Scientist: The target is a bacterial acyl carrier protein, which holds growing acyl chains during fatty acid synthesis. The site is mostly helical, with exposed hydrophobic side chains among many acidic ones.

The target sequence is: MDSEVFARIRDYLADQLEVDPEKITPESDIVNDFGADSLDVIDMITTLSDEFGVEIPDEDIETFHTVGDVVNYLEERL

The starting design, an 80-residue minibinder, is: SEAARRKAEYRTRLFARYVFGRVDRFASGAEAGEPPSPKDTRFARRVAERVDQYGIEPLLKPEHKEIMRRARAVLARLAQ

Computed backbone of the complex, before any changes:
């Protein structure tokens, strides 16, 4: 996938997790591939929710495993 | 404002669901005499900073307030 939402999330994750943005793909697992902890995920969710104006119910967060999961979720609600 | 309150309540729910369990284990282990790992110590410190930054302390349930009190006491002891 190649989108403005993906680019924004990629850049956010690269900065916050200190990961090379070129290693971030839609198939990347946010926890397992980058070592994100639960606080990192919460910080990401609240930041992106504010930025895109999309409310993300608690139960939907549990479906987020890959970067693509988050991108698809946000794009469907923009 | 109402929007700010809803955001704080949302963050409070996320912390309760995903964050405070690990902080509880950090505090309990240290109280039992287990040396906390640097990663767990950094996690607990970052959580305390976010609770303050997000202003969610007044919204925490009593059990989560107690977890934070215990964790902060451990962090203060480790900083000595």
């Amino acid at each position: 996938m190649d989108s403005e939402v993906f680019a924004r999330i990629r850049d956010y994750l690269a900065d916050q997790l200190e990961v090379d943005p070129e290693k971030i793909t839609p198939e990347s697992d946010i926890v397992n591939d980058f070592g994100a902890d639960s606080l990192d995920v919460i910080d990401m969710i609240t930041t992106l929710s504010d930025e895109f104006g999309v409310e993300i119910p608690d139960e939907d967060i549990e479906t987020f495993h890959t970067v693509g999961d988050v991108v698809n979720y946000l794009e469907e609600r923009l | 404002s109402e929007a700010a309150r809803r955001k704080a309540e949302y963050r409070t729910r996320l912390f309760a669901r995903y964050v405070f369990g690990r902080v509880d284990r950090f505090a309990s282990g240290a109280e039992a005499g287990e040396p906390p790992s640097p990663k767990d110590t950094r996690f607990a410190r970052r959580v305390a900073e976010r609770v303050d930054q997000y202003g969610i302390e007044p919204l925490l349930k009593p059990e989560h307030k107690e977890i934070m009190r215990r964790a902060r006491a451990v962090l203060a002891r480790l900083a000595q």

Colleague: The binder meets that site with its first and second helices. All structures and outcomes here are computed, so better and worse describe predictions rather than measured affinities.

Scientist: With the starting design as the current lead, what does R22K do in the binder's first helix?

Colleague: The prediction is essentially unchanged. R22 only grazes target D37, and lysine finds no lasting partner, so there seems little to lose.

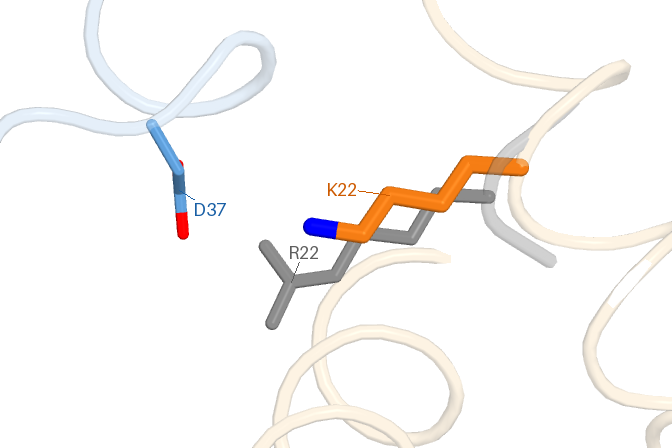
R22K near target D37, with the old side chain in gray, the new one in orange and the target's residues in blue. The close-ups each come from a single predicted structure, whose polar contacts are dashed; a bond that most other predictions lack is treated as absent in the text.

Scientist: And Y18E, a turn earlier?

Colleague: It is predicted to bind worse. Y18 rests against target I42 and hydrogen-bonds to S38, E62 and the D58 backbone. Glutamate keeps none of that, and its charge probably suits this acidic surface poorly.

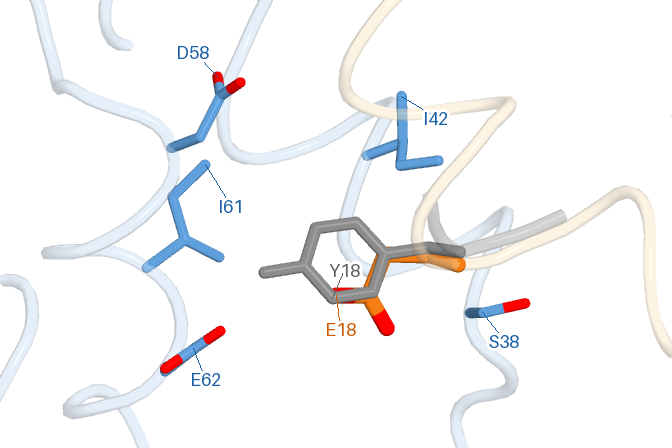
Y18E with target S38, I42, D58, I61 and E62.

Scientist: What about F43Q, in the second helix?

Colleague: That variant comes out behind in the prediction. The phenylalanine lies against target D37, whereas glutamine hardly reaches it, suggesting that the broad ring provides useful packing.

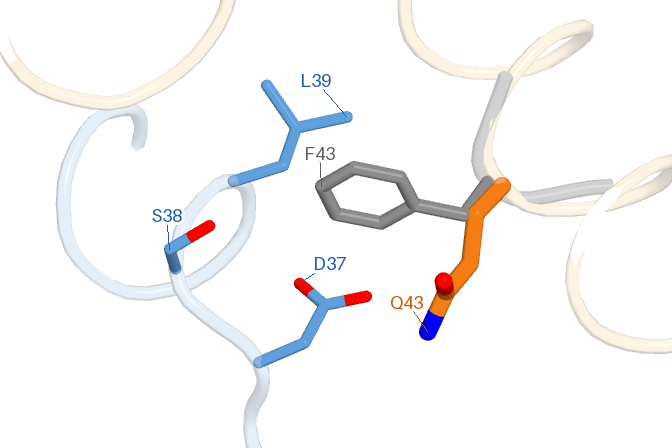
F43Q with target D37, S38 and L39.

Scientist: How does R17E fare in the first helix?

Colleague: The calculation disfavors it. R17 leans on target D58 and forms a salt bridge with E62. Glutamate holds neither, as expected of an acid facing other acids.

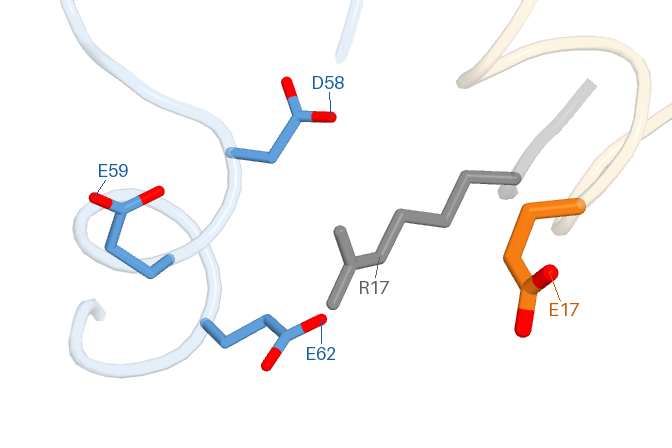
R17E with target D58, E59 and E62.

Scientist: What happens with R22A?

Colleague: It is level with the current lead in the prediction. Alanine gives up the glancing contact with target D37, so neither length nor charge appears necessary here.

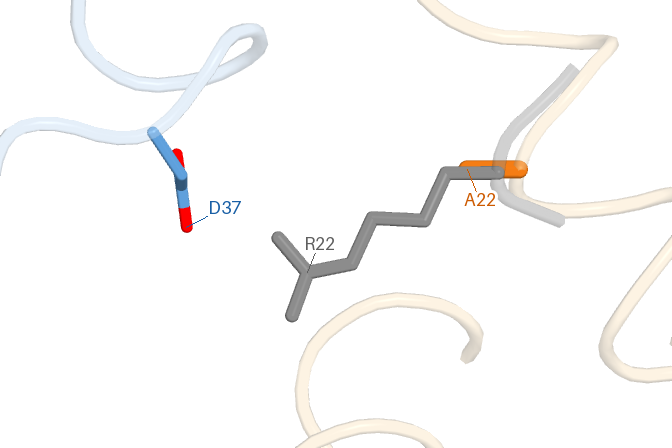
R22A with target D37.

Scientist: And Y18N?

Colleague: It is predicted to destabilize the complex. Asparagine keeps the backbone hydrogen bond with target S38 and the packing against I42, but loses the bonds to D58 and E62. Binder L14 also leaves target I61, while binder Y10 and R13 pick up target E55. Both replacements suggest that tyrosine's reach matters.

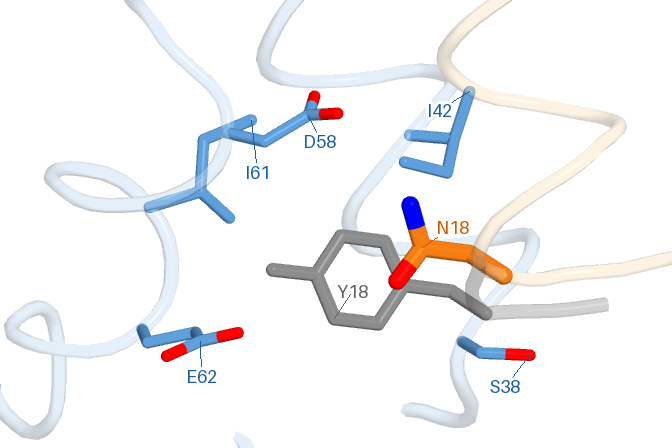
Y18N with target S38, I42, D58, I61 and E62.

Scientist: What does R46Y do in the second helix?

Colleague: This variant is predicted to bind far worse. R46 forms salt bridges with target D37 and D40 and lies along L39. Tyrosine cannot supply that charge, a plausible cause, but the variant has no reliable modelled placement to inspect.

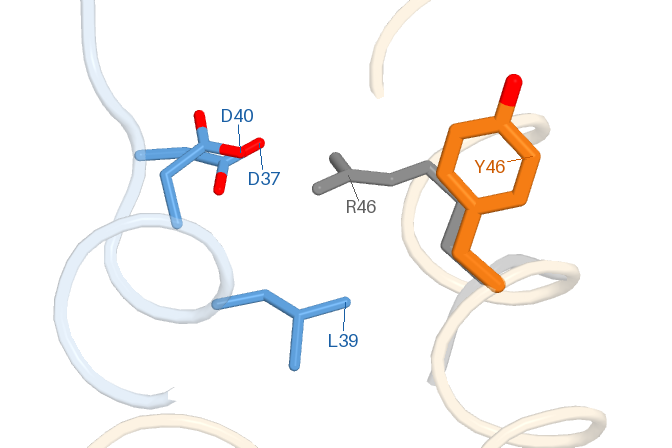
R46Y laid onto the earlier design's pose, with target D37, L39 and D40.

Scientist: How about F43P?

Colleague: It falls far behind in the prediction. Proline only brushes target D37 and L39, although binder R22 gains a salt bridge to D37. Like glutamine, it loses the aromatic packing, and it may also distort the helix because it lacks a backbone amide hydrogen.

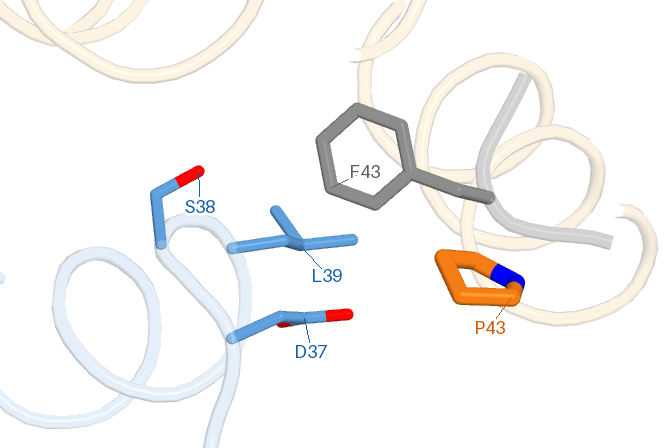
F43P with target D37, S38 and L39.

Scientist: And F15Q, in the first helix?

Colleague: The calculation strongly disfavors it. F15 covers the hydrophobic target residues L39 and I42. With glutamine, no dependable bound arrangement emerges, perhaps because a polar amide is a poor cover for that patch.

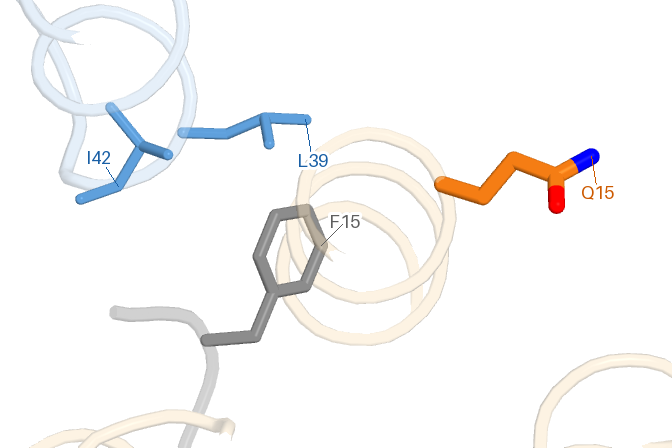
F15Q laid onto the earlier design's pose, with target L39 and I42.

Scientist: What about Y10K, earlier in that helix?

Colleague: It is predicted to bind better and becomes the current lead. Tyrosine sits against target I45 and I56. Lysine gives up that packing, keeps the hydrogen bond to the I56 backbone and adds a salt bridge with D58, which likely explains the gain. Binder L14 also gains target D58, while binder Y18 shifts its packing from target I42 to E62.

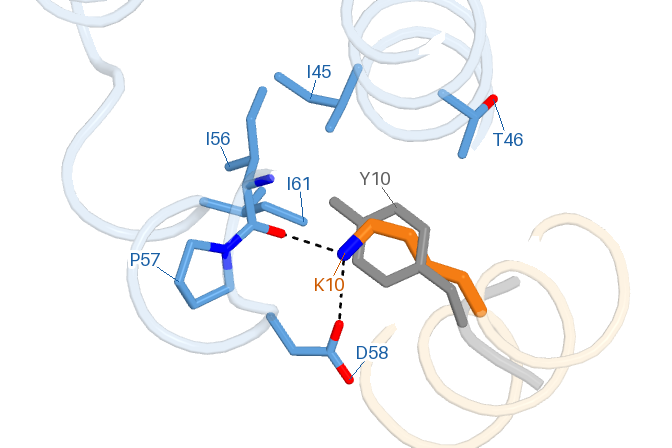
Y10K with target I45, T46, I56, P57, D58 and I61.

Scientist: With K10 carried forward, what does V47A do in the second helix?

Colleague: It comes out ahead in the prediction and joins Y10K in the current lead. Valine scarcely meets target L39, yet alanine nestles against it, as binder V19 and F43 now do. The smaller side chain may let L39 settle deeper. Binder R11 gains a hydrogen bond to target T46, while binder R50 loses its L39 packing and its salt bridge with target D43.

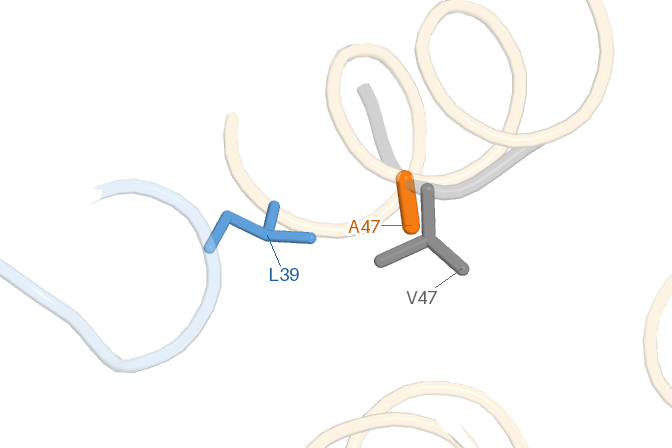
V47A with target L39.

Scientist: How does R17E fare on this background?

Colleague: Again it is predicted to bind worse. The salt bridge with target E62 gives way to neighboring negative charges, which presumably repel, and binder Y18 stops resting against E62.

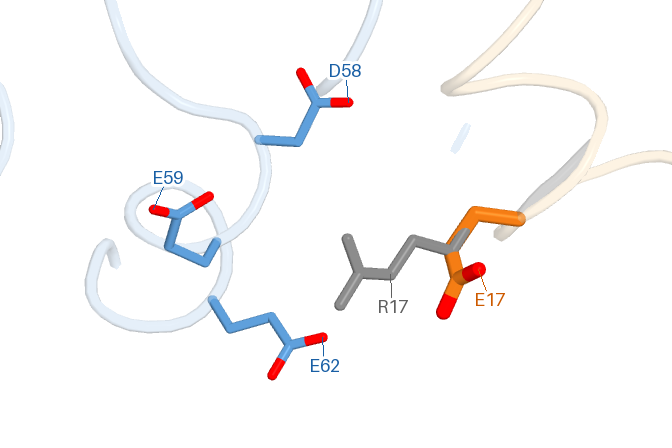
R17E with target D58, E59 and E62.

Scientist: And K10W?

Colleague: It is predicted to destabilize the complex greatly. Tryptophan contacts target I45, T46 and S49 and keeps the bond to the I56 backbone, but the D58 salt bridge becomes a hydrogen bond. Elsewhere, binder R11 and R50 gain salt bridges, while binder K7 and L14 lose some packing. With tyrosine also trailing lysine, charge seems more useful here than aromatic bulk.

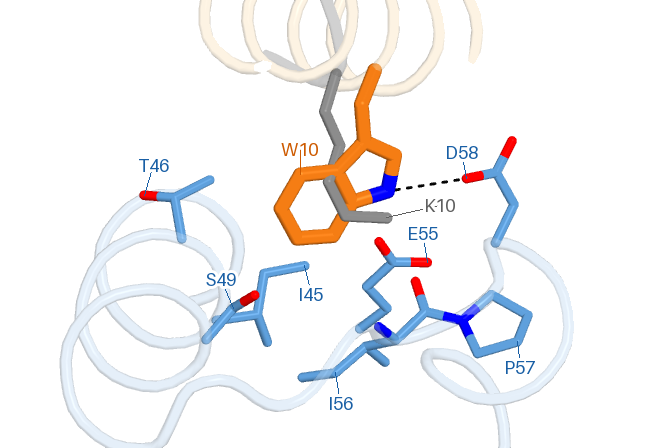
K10W with target I45, T46, S49, I56 and D58.

Scientist: What does K7F do, near the start of the first helix?

Colleague: That variant comes out far behind in the prediction. Phenylalanine still lies against target D50 but cannot form lysine's salt bridge, and binder A47 loses its packing with target L39. Binder R50 regains its salt bridge to target D43, apparently without making up the difference.

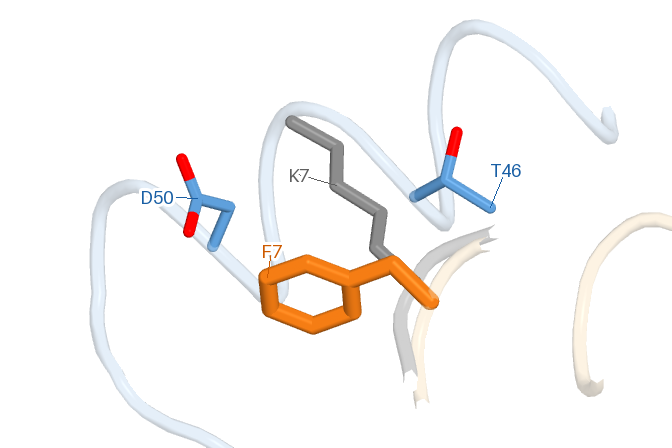
K7F with target T46 and D50.

Scientist: How about F15M?

Colleague: Predicted binding is about the same, so the current lead keeps F15. Methionine touches target L39 and I42 only lightly, while binder R50 comes to rest on L39. Set beside F15Q, this suggests that hydrophobic character matters more than the ring.

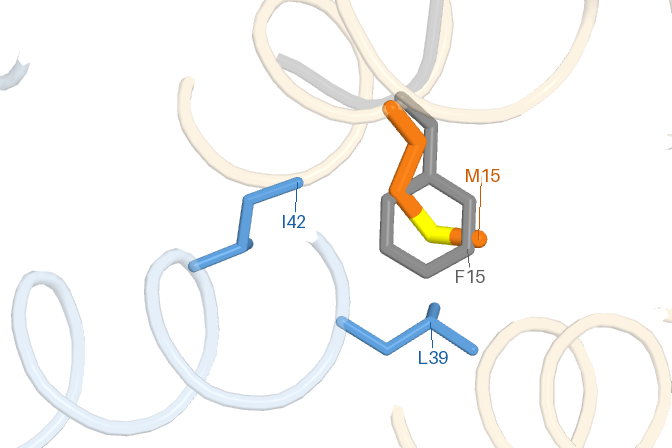
F15M with target L39 and I42.

Scientist: And A30V, at the far end of the first helix?

Colleague: The calculation shows no real difference, and the mutation is not kept. Neither side chain makes lasting contact with the target.

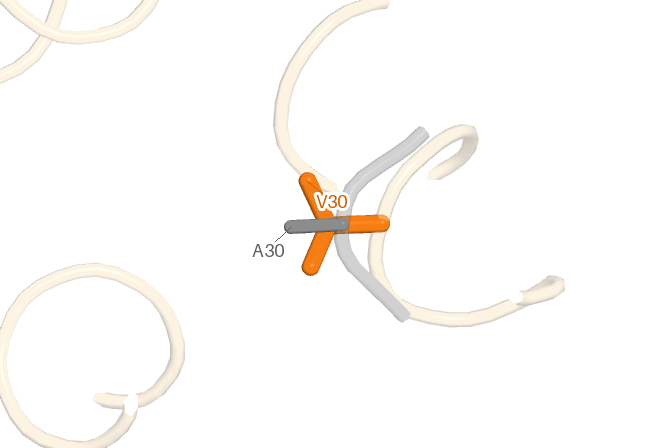
A30V, with no target residue close enough to be drawn.

Scientist: What happens with R13F in the same helix?

Colleague: It is predicted to bind much worse. The salt bridge to target D58 is replaced by a ring lying against that residue, and binder L14 loses its own D58 contact. Packing seems a poor substitute for charge pairing here.

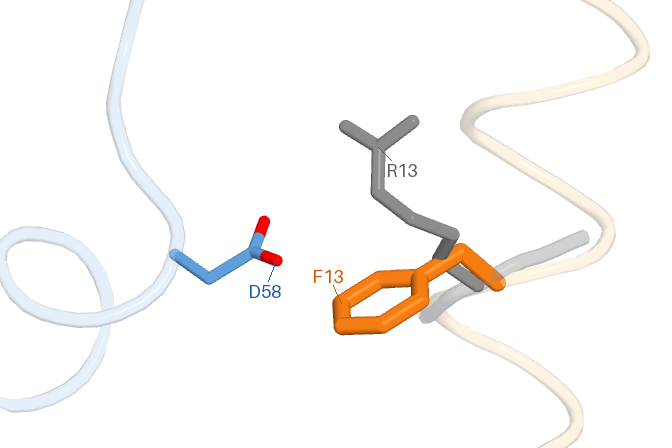
R13F with target D58.

Scientist: Which design is best overall?

Colleague: The one carrying Y10K and V47A, which is predicted to bind far better than the start and has a confidently modelled interface.

Its sequence is: SEAARRKAEKRTRLFARYVFGRVDRFASGAEAGEPPSPKDTRFARRAAERVDQYGIEPLLKPEHKEIMRRARAVLARLAQ

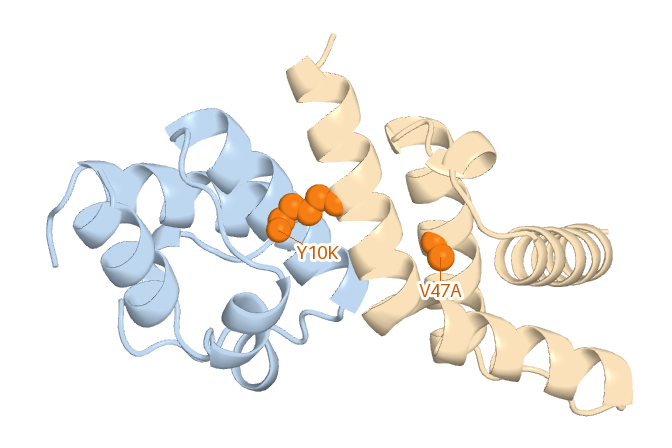
The whole final complex, with the target in pale blue, the binder in pale orange and the side chains changed by Y10K and V47A as orange spheres.

Scientist: So what does this target want from a binder?

Colleague: The predictions favor a hydrophobic center surrounded by positive charge. In the center, binder L14, F15, V19, F43 and A47 cover the patch formed by target L39, I42 and I61. Position 15 does best with a nonpolar side chain, phenylalanine or methionine, position 43 with its aromatic ring, and position 47 with something small.

Around that center, binder K7 pairs with target D50, K10 and R13 with target D58, R17 with target E62, and R46 with target D37 and D40. Tyrosine is favored at binder position 18, where it reaches target E62 with a hydrogen bond. Binder R11, R50 and Y54 add polar contacts, though no variant tests them, while positions 22 and 30 tolerate the mutations tried.

The predictions disfavor trading those salt bridges for aromatic rings, placing acids at binder positions 17 or 18, shortening Y18 to asparagine, putting glutamine at 15 or 43, and introducing proline at 43.